# Reshaping a helical minibinder against a four-helix bundle protein

The binder covers a mostly helical surface of a four-helix bundle protein from Candidatus Pacearchaeota, where hydrophobic side chains lie among charged and polar ones. All structures and effects on binding described here come from computer prediction, with nothing measured at the bench.

Target sequence: MKNYERCLRVYVNSMIICSSLKDIDKFEKYKGKFLDLLETMQTESYRIKDKERFAEILMRFDLAINKSHEDVFVWLERCTSAKTEKAYLNCLVEAKKIIDKYERFREFLEIRKSIEDKLQEVYLNARNRGFDNITGEREPSVKTH

Starting binder, 63 residues: MSAARRAIRLLRRRLAYYERLAEAASSSSSSSSSSRRVRERLEKLTEQLKRVISIVKSLFSDD

Predicted complex (target, then binder):
Amino acid sequence: MKNYERCLRVYVNSMIICSSLKDIDKFEKYKGKFLDLLETMQTESYRIKDKERFAEILMRFDLAINKSHEDVFVWLERCTSAKTEKAYLNCLVEAKKIIDKYERFREFLEIRKSIEDKLQEVYLNARNRGFDNITGEREPSVKTH
Amino acid sequence: MSAARRAIRLLRRRLAYYERLAEAASSSSSSSSSSRRVRERLEKLTEQLKRVISIVKSLFSDD
């Protein structure tokens, strides 16, 4: 007998692992398997045996998606909503950690432009709000000469 | 609220977020090729999320 719910759990846990390791190709492979299995379950009119556990699998799917490479945009949006310079810098630091990880993977080339455009928008917003440490560096201003 | 409704609401919030990112990625850009690829990937992700939500609603439909 097929245990579809167990297979979904295996696939989503594999997605989480691949997201943490920044293995984008394997992440997409397991996401594809997860999506295909959901399609199969729908086609067969499968009855969920454990609704609470199935919901947990879905929340893990959301976590895996959020951790893969989209977290940077969440943190950049939080920069624009930050009420203080300290909160802004905390959010910017988190965003930059993710950006640094992306520079090591092929995936970054596909989203790099969008990230850079958003980052410049964030800097402009922070400057217009009168923050002093715009880029998160405590070094001298970039205004030389 | 049931576990099913919580999971679906979480996925819908995620979908709305990525729809906004896809919109932002279409803003002015000097490198249209790379910007187009990022936009296309975000749009694919939103379509995948829509498909997941639709299937999940049907699988949780016990009424």
């Amino acid at each position: 007998m097929k245990n579809y719910e167990r297979c979904l759990r295996v696939y989503v846990n594999s997605m989480i692992i691949c997201s943490s390791l920044k293995d984008i190709d394997k992440f997409e492979k397991y996401k594809g398997k997860f999506l295909d299995l959901l399609e199969t379950m729908q086609t067969e009119s499968y009855r969920i045996k454990d609704k609470e556990r199935f919901a947990e699998i879905l929340m893990r799917f959301d976590l895996a998606i959020n951790k893969s490479h989209e977290d940077v945009f969440v943190w950049l949006e939080r920069c624009t909503s930050a009420k203080t310079e300290k909160a802004y810098l905390n959010c910017l630091v988190e965003a930059k950690k993710i950006i640094d990880k992306y520079e090591r993977f092929r995936e970054f080339l596909e989203i790099r432009k969008s990230i850079e455009d958003k980052l410049q928008e964030v800097y402009l917003n922070a400057r217009n709000r009168g923050f002093d440490n715009i880029t998160g560096e405590r070094e001298p201003s970039v205004k030389t000469h | 609220m049931s576990a099913a409704r919580r999971a679906i609401r979480l996925l819908r919030r995620r979908l709305a977020y990525y729809e906004r990112l896809a919109e932002a990625a279409s803003s002015s850009s000097s490198s249209s090729s790379s910007s187009r690829r990022v936009r296309e990937r975000l749009e694919k992700l939103t379509e995948q999320l829509k498909r997941v939500i639709s299937i999940v609603k049907s699988l949780f439909s016990d009424d």

The binder's first helix runs along target Ala55, Leu58, Met59, Asp62 and Asn66. Its second helix and tail cover target Leu35, Leu38, Met41, Ile48, Phe54 and Phe61. Each round applies several changes to the running best and is compared with it. Residues belong to the binder unless marked as the target's.

## Round 1: Val38 to Asp, Ser58 to Ala, Leu59 to Phe

Taken together, these changes appear to disfavor binding in the prediction. On the second helix, Ala58 gives up the serine's hydrogen bond to target Gln42, while Asp38 only grazes the target. Phe59 keeps the leucine's contacts with target Met41, Ile48 and Phe54 and adds Gln42. The binder also shifts, so the cause is hard to place.

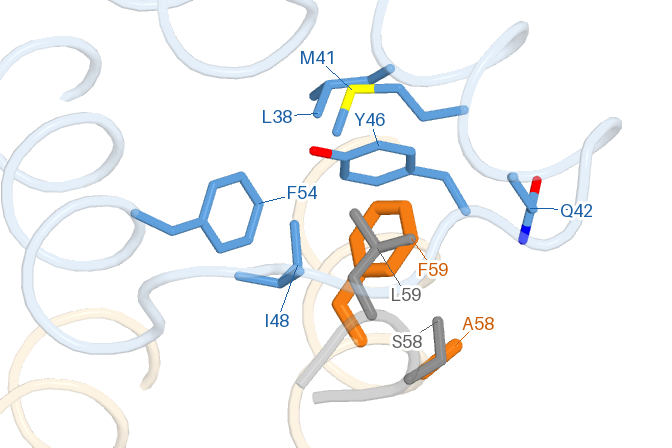
Leu59 to Phe and Ser58 to Ala near target Met41, Gln42, Ile48 and Phe54, with old side chains gray, new ones orange and target residues blue. The close-ups each come from a single predicted structure, whose polar contacts are dashed; the text counts only contacts that most of the models share.

## Round 2: Tyr17 to Asn, Ser29 to Gly, Ser34 to Glu

The predicted consequence is greatly weakened binding. On the first helix, Asn17 loses the tyrosine's packing against target Val74. Neither loop position 29 nor second-helix position 34 makes steady contact before or after. The binder moves and Arg51 leaves target Leu35, but these losses hardly explain so large a drop.

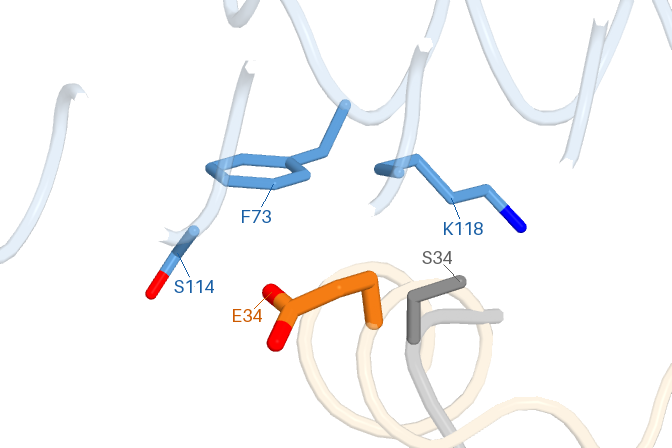
Ser34 to Glu with target Phe73, Ser114 and Lys118, the old binder overlaid on the new pose.

## Round 3: Ser34 to Glu, Val56 to Ser, Asp62 to Gln

Under these changes, modelled binding is better. Glu34 now rests against target Lys113, an opposite charge, and the smaller Ser56 retains the valine's contacts with target Phe54 and Leu58. In the tail, Gln62 trades a salt bridge with target Lys51 for contact with target Ser45, while the Phe60 backbone gains a hydrogen bond to that lysine. No change can be credited alone, and all three enter the running best.

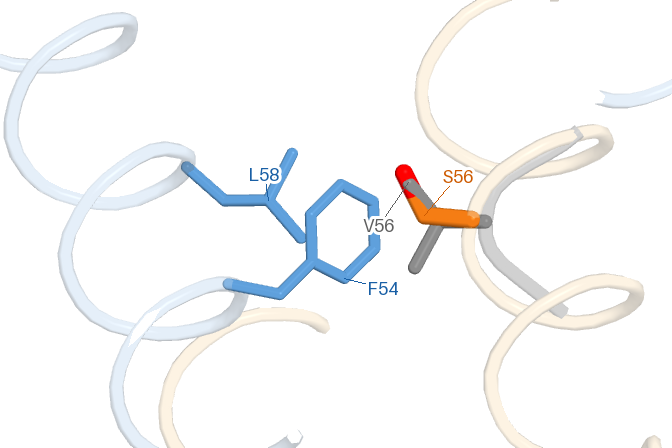
Val56 to Ser beside target Phe54 and Leu58.

## Round 4: Arg37 to Tyr, Leu49 to Arg, Leu59 to Tyr

Looking at this set, the predicted verdict is strongly unfavorable, and the binder cannot be placed reliably. In the running best, Arg37 forms a salt bridge with target Glu110, Leu49 meets target Ile65, and Leu59 sits among target Met41, Ile48 and Phe54. Removing the charge pair or putting a charge beside target Ile65 could be costly, as could the bulky Tyr59.

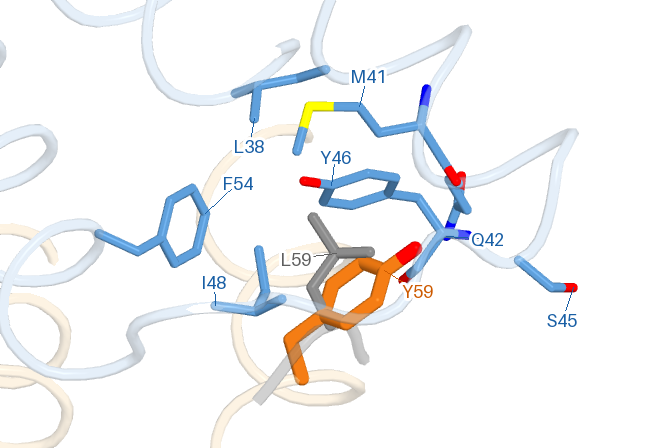
Leu59 to Tyr near target Met41, Ile48 and Phe54, the variant overlaid on the earlier pose.

## Round 5: Arg6 to Val, Val52 to Trp, Asp63 to Tyr

As a group, these appear to disfavor predicted binding heavily, leaving no trustworthy arrangement of the complex. Arg6 only brushes target Met59 beforehand, and Asp63 has no steady partner. Val52, however, nestles against target Leu38 and Phe61, so overfilling that space with tryptophan is the likeliest explanation.

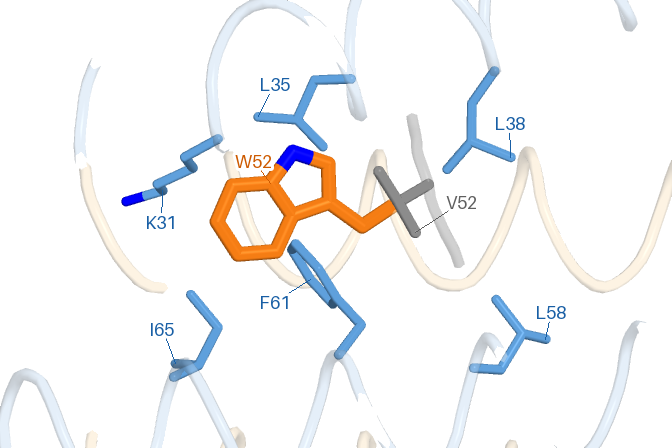
Val52 to Trp among target Leu35, Leu38, Leu58 and Phe61.

## Round 6: Tyr17 to Asn, Leu21 to Ala, Val38 to Asp

The computed consequence is preserved binding, and the running best stands. Positions 17 and 21 let go of target Phe73, and position 38 of target Glu110 and Ile111. The binder shifts and Tyr18 picks up target Ile65. These outer contacts seem dispensable here, which also cautions against blaming Asn17 alone for round 2.

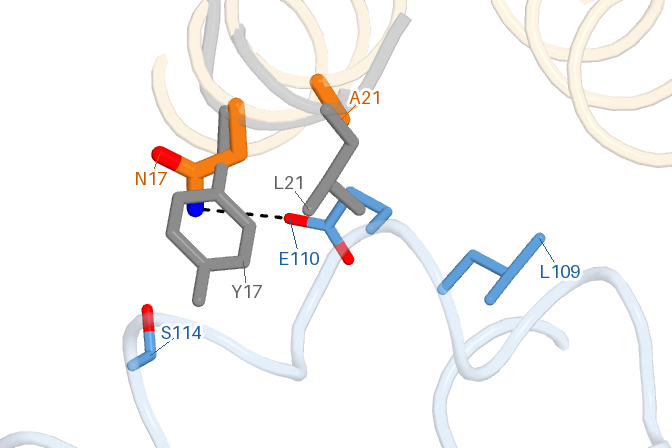
Tyr17 to Asn and Leu21 to Ala with target Leu109, Glu110 and Ser114, the old binder overlaid on the new pose.

## Round 7: Tyr18 to Ala, Ala25 to Ser, Leu49 to Gln

Under this combination, predicted binding is much worse. Tyr18 hydrogen-bonds to target Asn66, His69 and the Ile65 backbone, and alanine retains none of this. Gln49 loosens the leucine's contact with target Ile65, while position 25 remains marginal. Losing a ring that both packs and hydrogen-bonds is the leading suspect, though it is not tested alone.

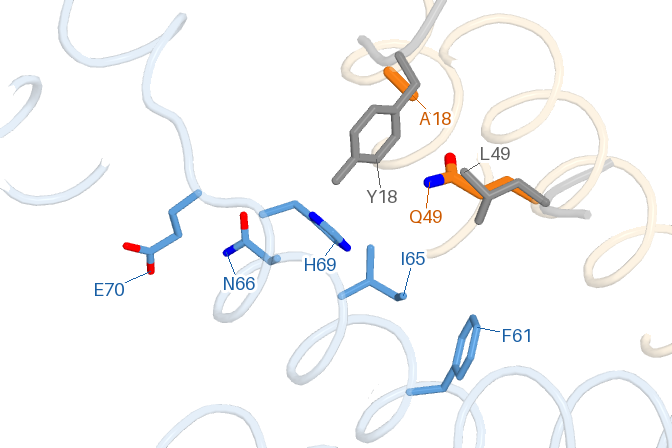
Tyr18 to Ala and Leu49 to Gln near target Ile65, Asn66 and His69.

## Round 8: Leu11 to Tyr, Arg14 to Leu, Leu21 to Met

The modelled verdict on these first-helix changes is strongly unfavorable, with no dependable placement of the binder. Leucine cannot reproduce the salt bridges from Arg14 to target Asp62 and Glu70. Tyrosine may also crowd the spot where Leu11 meets target Leu58 and Asp62. Met21, replacing a leucine against target Phe73, seems the mildest change.

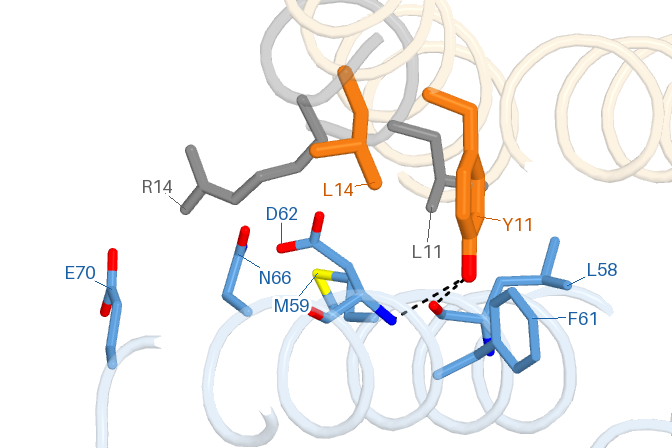
Leu11 to Tyr and Arg14 to Leu near target Leu58, Asp62, Asn66 and Glu70.

## Round 9: Leu10 to Gly, Tyr17 to Phe, Leu49 to Phe

Taken together, these appear to disfavor computed binding. Phe17 adds target His69 to its contact with target Phe73, and Phe49 adds target Phe61 to Ile65. Gly10, however, abandons target Met59 and scarcely reaches target Asp62. Glycine also tends to destabilize helices, so its cost may outweigh the added aromatic packing.

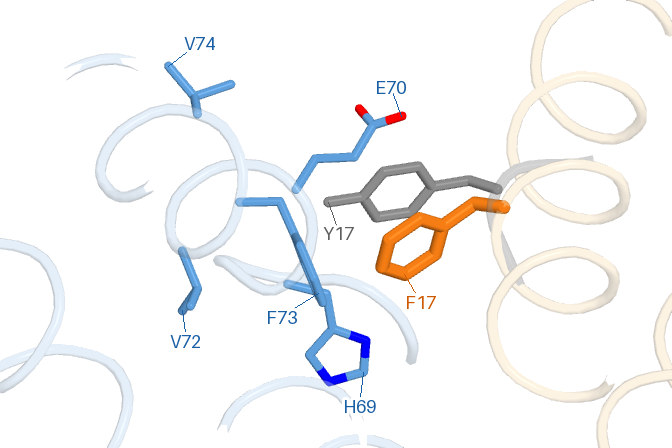
Tyr17 to Phe beside target His69 and Phe73.

## Round 10: Arg14 to Phe, Glu34 to Asp, Ser58 to Glu

The expected consequence is sharply weakened binding. Phe14 still lies against target Asp62, Asn66 and Glu70 but cannot form the arginine's salt bridges. The shorter Asp34 loses target Lys113, while Glu58 gains a hydrogen bond to target Gln42. As in round 8, a hydrophobic side chain at position 14 may suit these polar neighbors poorly.

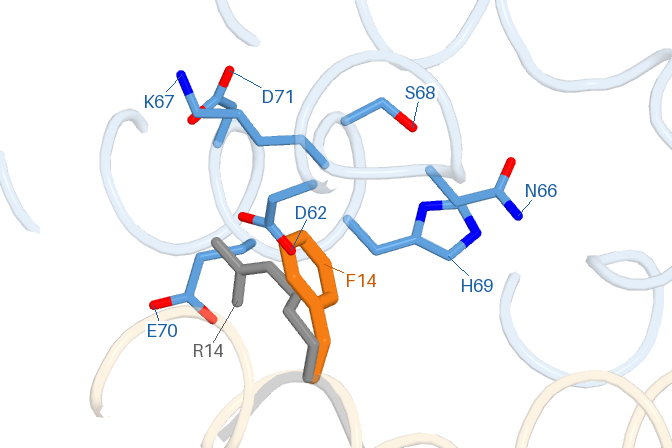
Arg14 to Phe near target Asp62, Asn66 and Glu70, the old binder overlaid on the new pose.

## Round 11: Ala7 to Leu, Phe60 to Leu, Gln62 to Phe

Under these changes, modelled binding is far worse. Leu7 meets the same target Ala55, Leu58 and Met59 as alanine, but the binder shifts and Ala3 and Leu10 lose their packing. The larger side chain may be wedging the first helix away. Leu60 also loses target Ala55, Leu58 and the backbone hydrogen bond to target Lys51, and Phe62 finds no steady partner.

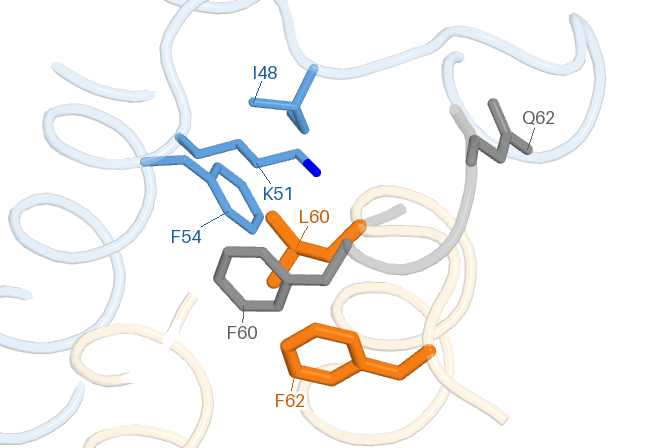
Phe60 to Leu and Gln62 to Phe near target Ile48, Lys51 and Phe54, the old binder overlaid on the new pose.

## Round 12: Ala4 to Pro, Leu10 to Ile, Leu49 to Gln

Looking at this trio, the predicted verdict is favorable, and it becomes part of the running best. Ile10 keeps target Met59 and Asp62. Pro4 lies near the start of the first helix, where proline is most easily accommodated, and only grazes the target. Gln49 leaves target Ile65, and as the binder shifts, Tyr18 loses its hydrogen bond to that residue's backbone. The contacts do not explain the gain, but it suggests Gln49 alone did not cause the drop in round 7.

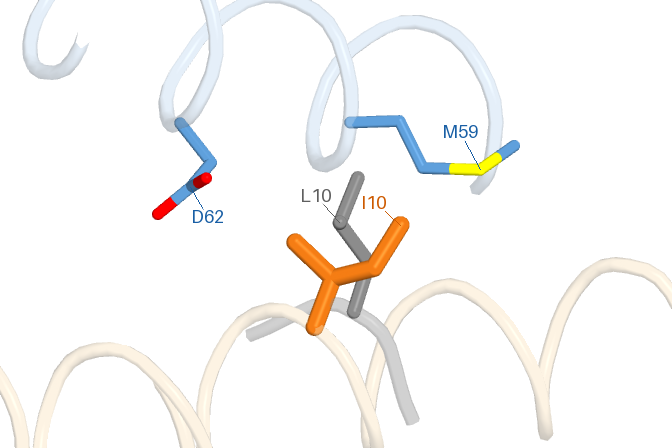
Leu10 to Ile beside target Met59 and Asp62.

## Round 13: Ala3 to Lys, Gln48 to Glu, Leu59 to Phe

Collectively, these appear binding-neutral in the prediction and are not kept. Lys3 forms a salt bridge with target Glu56, and Glu48 forms one with target Lys31, while Asp63 loses its pairing with target Lys51. Exposed charge pairs compete with water, which may limit their value. Phe59 again adds target Gln42 and seems tolerable here.

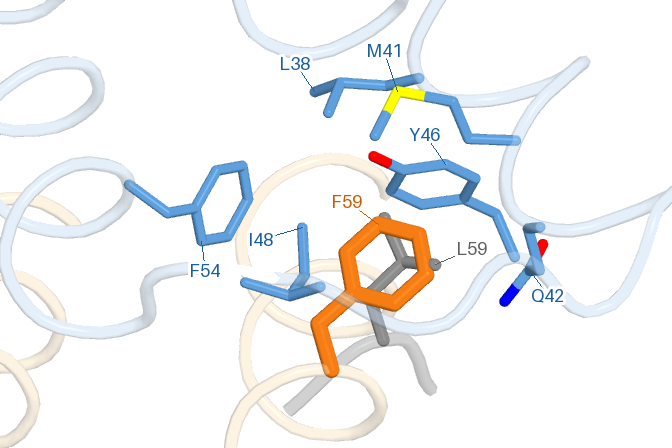
Leu59 to Phe among target Met41, Gln42, Ile48 and Phe54.

## Round 14: Ile10 to Leu, Arg14 to Gln, Ala24 to Phe

The modelled consequence is preserved binding, so the running best stays. Leu10 matches the isoleucine's contacts, and Phe24 reaches target Phe73. Gln14 keeps target Ile65 but loses the salt bridge to target Asp62 and the hydrogen bond to target Asn66. Position 14 may need polarity more than charge, although new contacts elsewhere could be compensating.

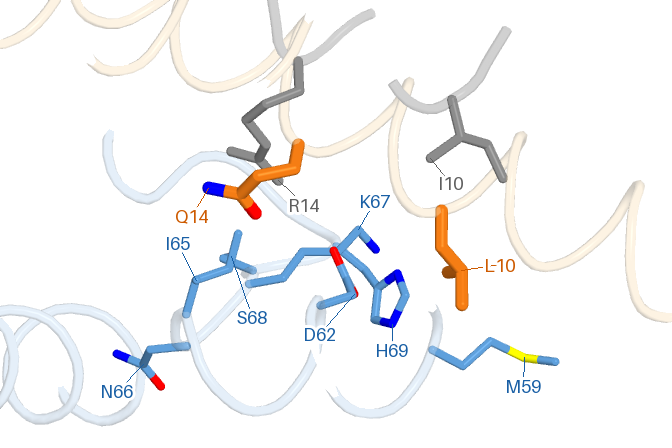
Arg14 to Gln and Ile10 to Leu near target Met59, Asp62, Ile65 and Asn66.

## Round 15: Tyr17 to Ala, Leu59 to Gln, Asp63 to Glu

Under this set, predicted binding is essentially unaffected, and nothing carries forward. Gln59 retains the leucine's packing and hydrogen-bonds to the backbone of target Tyr46 and Ile48. A polar tip can apparently find partners where this hydrophobic patch meets a loop. Ala17 gives up only faint contacts, and Glu63 drops the salt bridge to target Lys51.

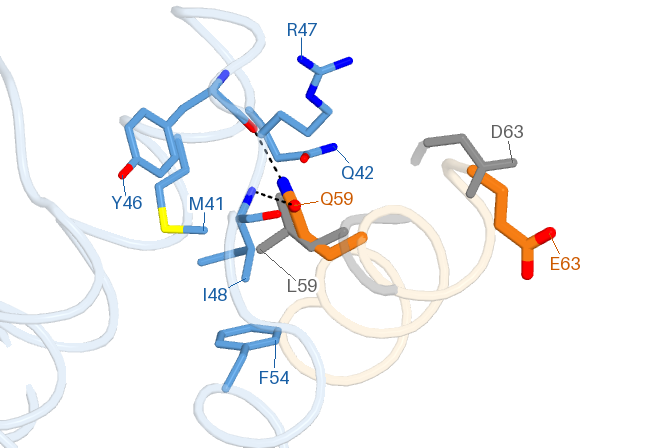
Leu59 to Gln and Asp63 to Glu near target Tyr46, Ile48 and Phe54, the old binder overlaid on the new pose.

## Round 16: Tyr17 to Gln, Glu34 to Arg, Phe60 to Met

The computed verdict on these is neutral, leaving the running best in place. Positions 17 and 34 make at most glancing contact before or after. Met60 keeps target Phe54, Leu58 and the backbone hydrogen bond to target Lys51. Its long, flexible chain may stand in for the ring better than the branched leucine of round 11.

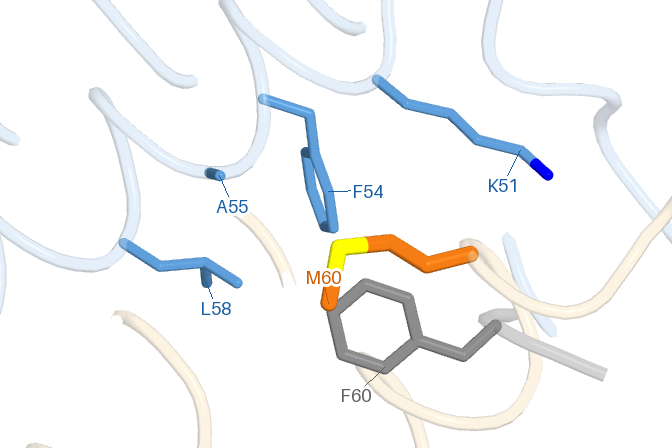
Phe60 to Met beside target Lys51, Phe54, Ala55 and Leu58.

## Round 17: Ala7 to Phe, Tyr17 to Val, Val38 to Ile

Taken together, these appear to disfavor predicted binding strongly. Phe7 trades target Ala55 for Met59 and the binder shifts, pulling Ile10 off target Asp62, Leu11 off target Leu58 and Arg14 off target Ile65. Val17 makes no steady contact, and Ile38 loses target Leu109 and Glu110. Since earlier rounds tolerate lost contacts at 17 and 38, bulk at position 7 is the likeliest cause.

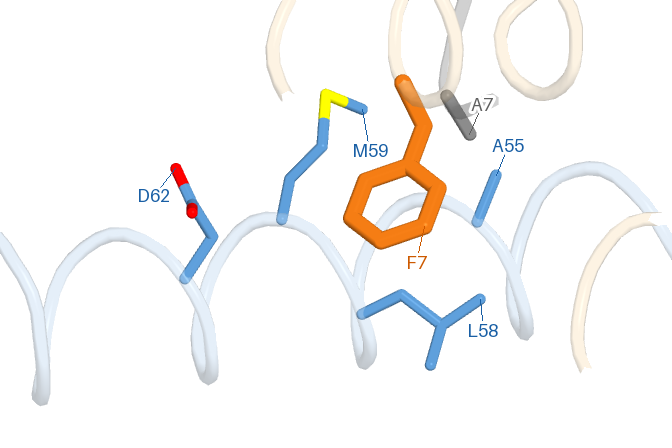
Ala7 to Phe near target Ala55, Leu58 and Met59.

## Round 18: Ala3 to Lys, Arg51 to Ala, Asp63 to Asn

The expected consequence is preserved binding, and the changes are set aside. Lys3 again pairs with target Glu56. Ala51 gives up a salt bridge to target Glu39 and a hydrogen bond to target Gln42, and Asn63 loses the salt bridge to target Lys51. These polar links seem modest in value or interchangeable.

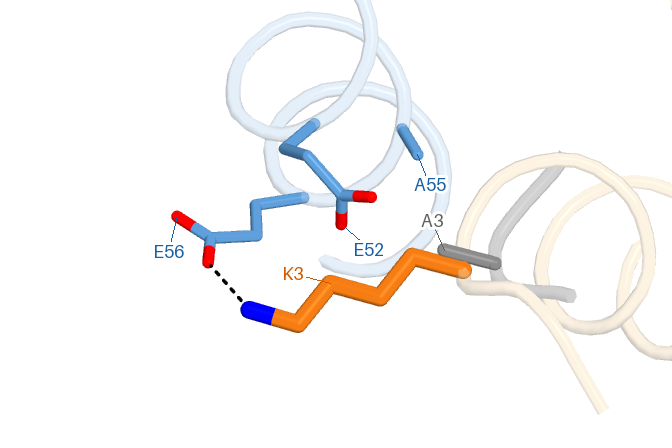
Ala3 to Lys near target Glu52, Ala55 and Glu56.

## Round 19: Leu42 to Ile, Val52 to Ile, Ile55 to Tyr

Under these second-helix changes, modelled binding is about the same, and none is kept. Ile52 holds target Leu38 and Phe61 and extends to target Phe34, Leu35 and Leu58, so the site seems to accept slight growth. Tyr55 keeps the isoleucine's contacts with target Leu38, Glu39 and Gln42. Position 42 has no steady contact either way.

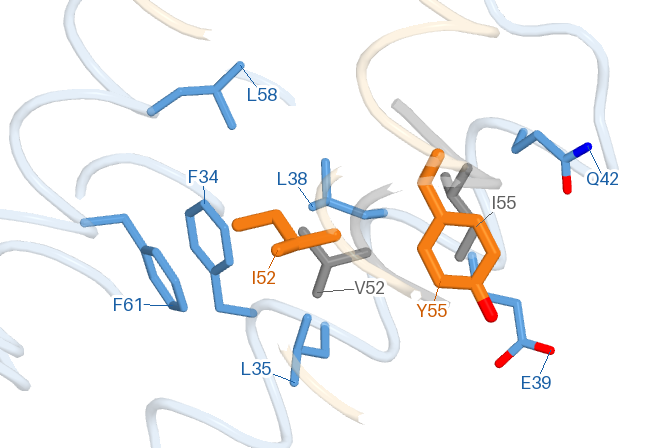
Val52 to Ile and Ile55 to Tyr near target Leu35, Leu38, Gln42 and Phe61.

## The resulting design

The overall best comes from round 12. It carries Ser34 to Glu, Val56 to Ser and Asp62 to Gln from round 3, plus Ala4 to Pro, Leu10 to Ile and Leu49 to Gln. It is predicted to bind better than the starting design, with a confidently modelled interface.

Final binder: MSAPRRAIRILRRRLAYYERLAEAASSSSSSSSESRRVRERLEKLTEQQKRVISISKSLFSQD

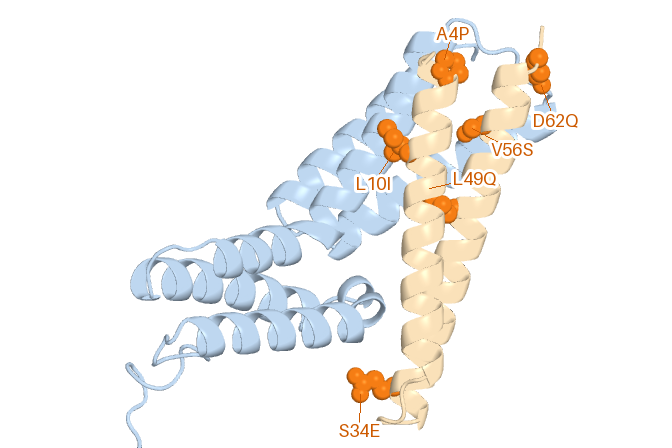
The whole final complex, with the target pale blue, the binder pale orange and side chains that differ from the start as orange spheres.

## What this target wants from a binder

Because changes come in groups, these preferences are inferences. On the first helix, the predictions favor a small residue at position 7 against target Ala55 and Leu58, isoleucine or leucine at 10 against target Met59, and the original leucine at 11. Position 14 suits arginine or glutamine near target Asp62 and Asn66. Tyr18 seems worth retaining, although the final interface does not explain why.

On the second helix, they favor valine or isoleucine at 52 against target Leu38 and Phe61, and isoleucine or tyrosine at 55. Leucine at 59 covers target Met41, Ile48 and Phe54, with glutamine or phenylalanine sometimes tolerated. Phenylalanine or methionine at 60 covers target Phe54 and Leu58 while its backbone hydrogen-bonds to target Lys51.

The predictions argue against bulk at 7, glycine at 10, hydrophobic residues at 14 and tryptophan at 52. Extra salt bridges at the edges bring no clear predicted gain, so close fit across the central hydrophobic patch appears to matter more.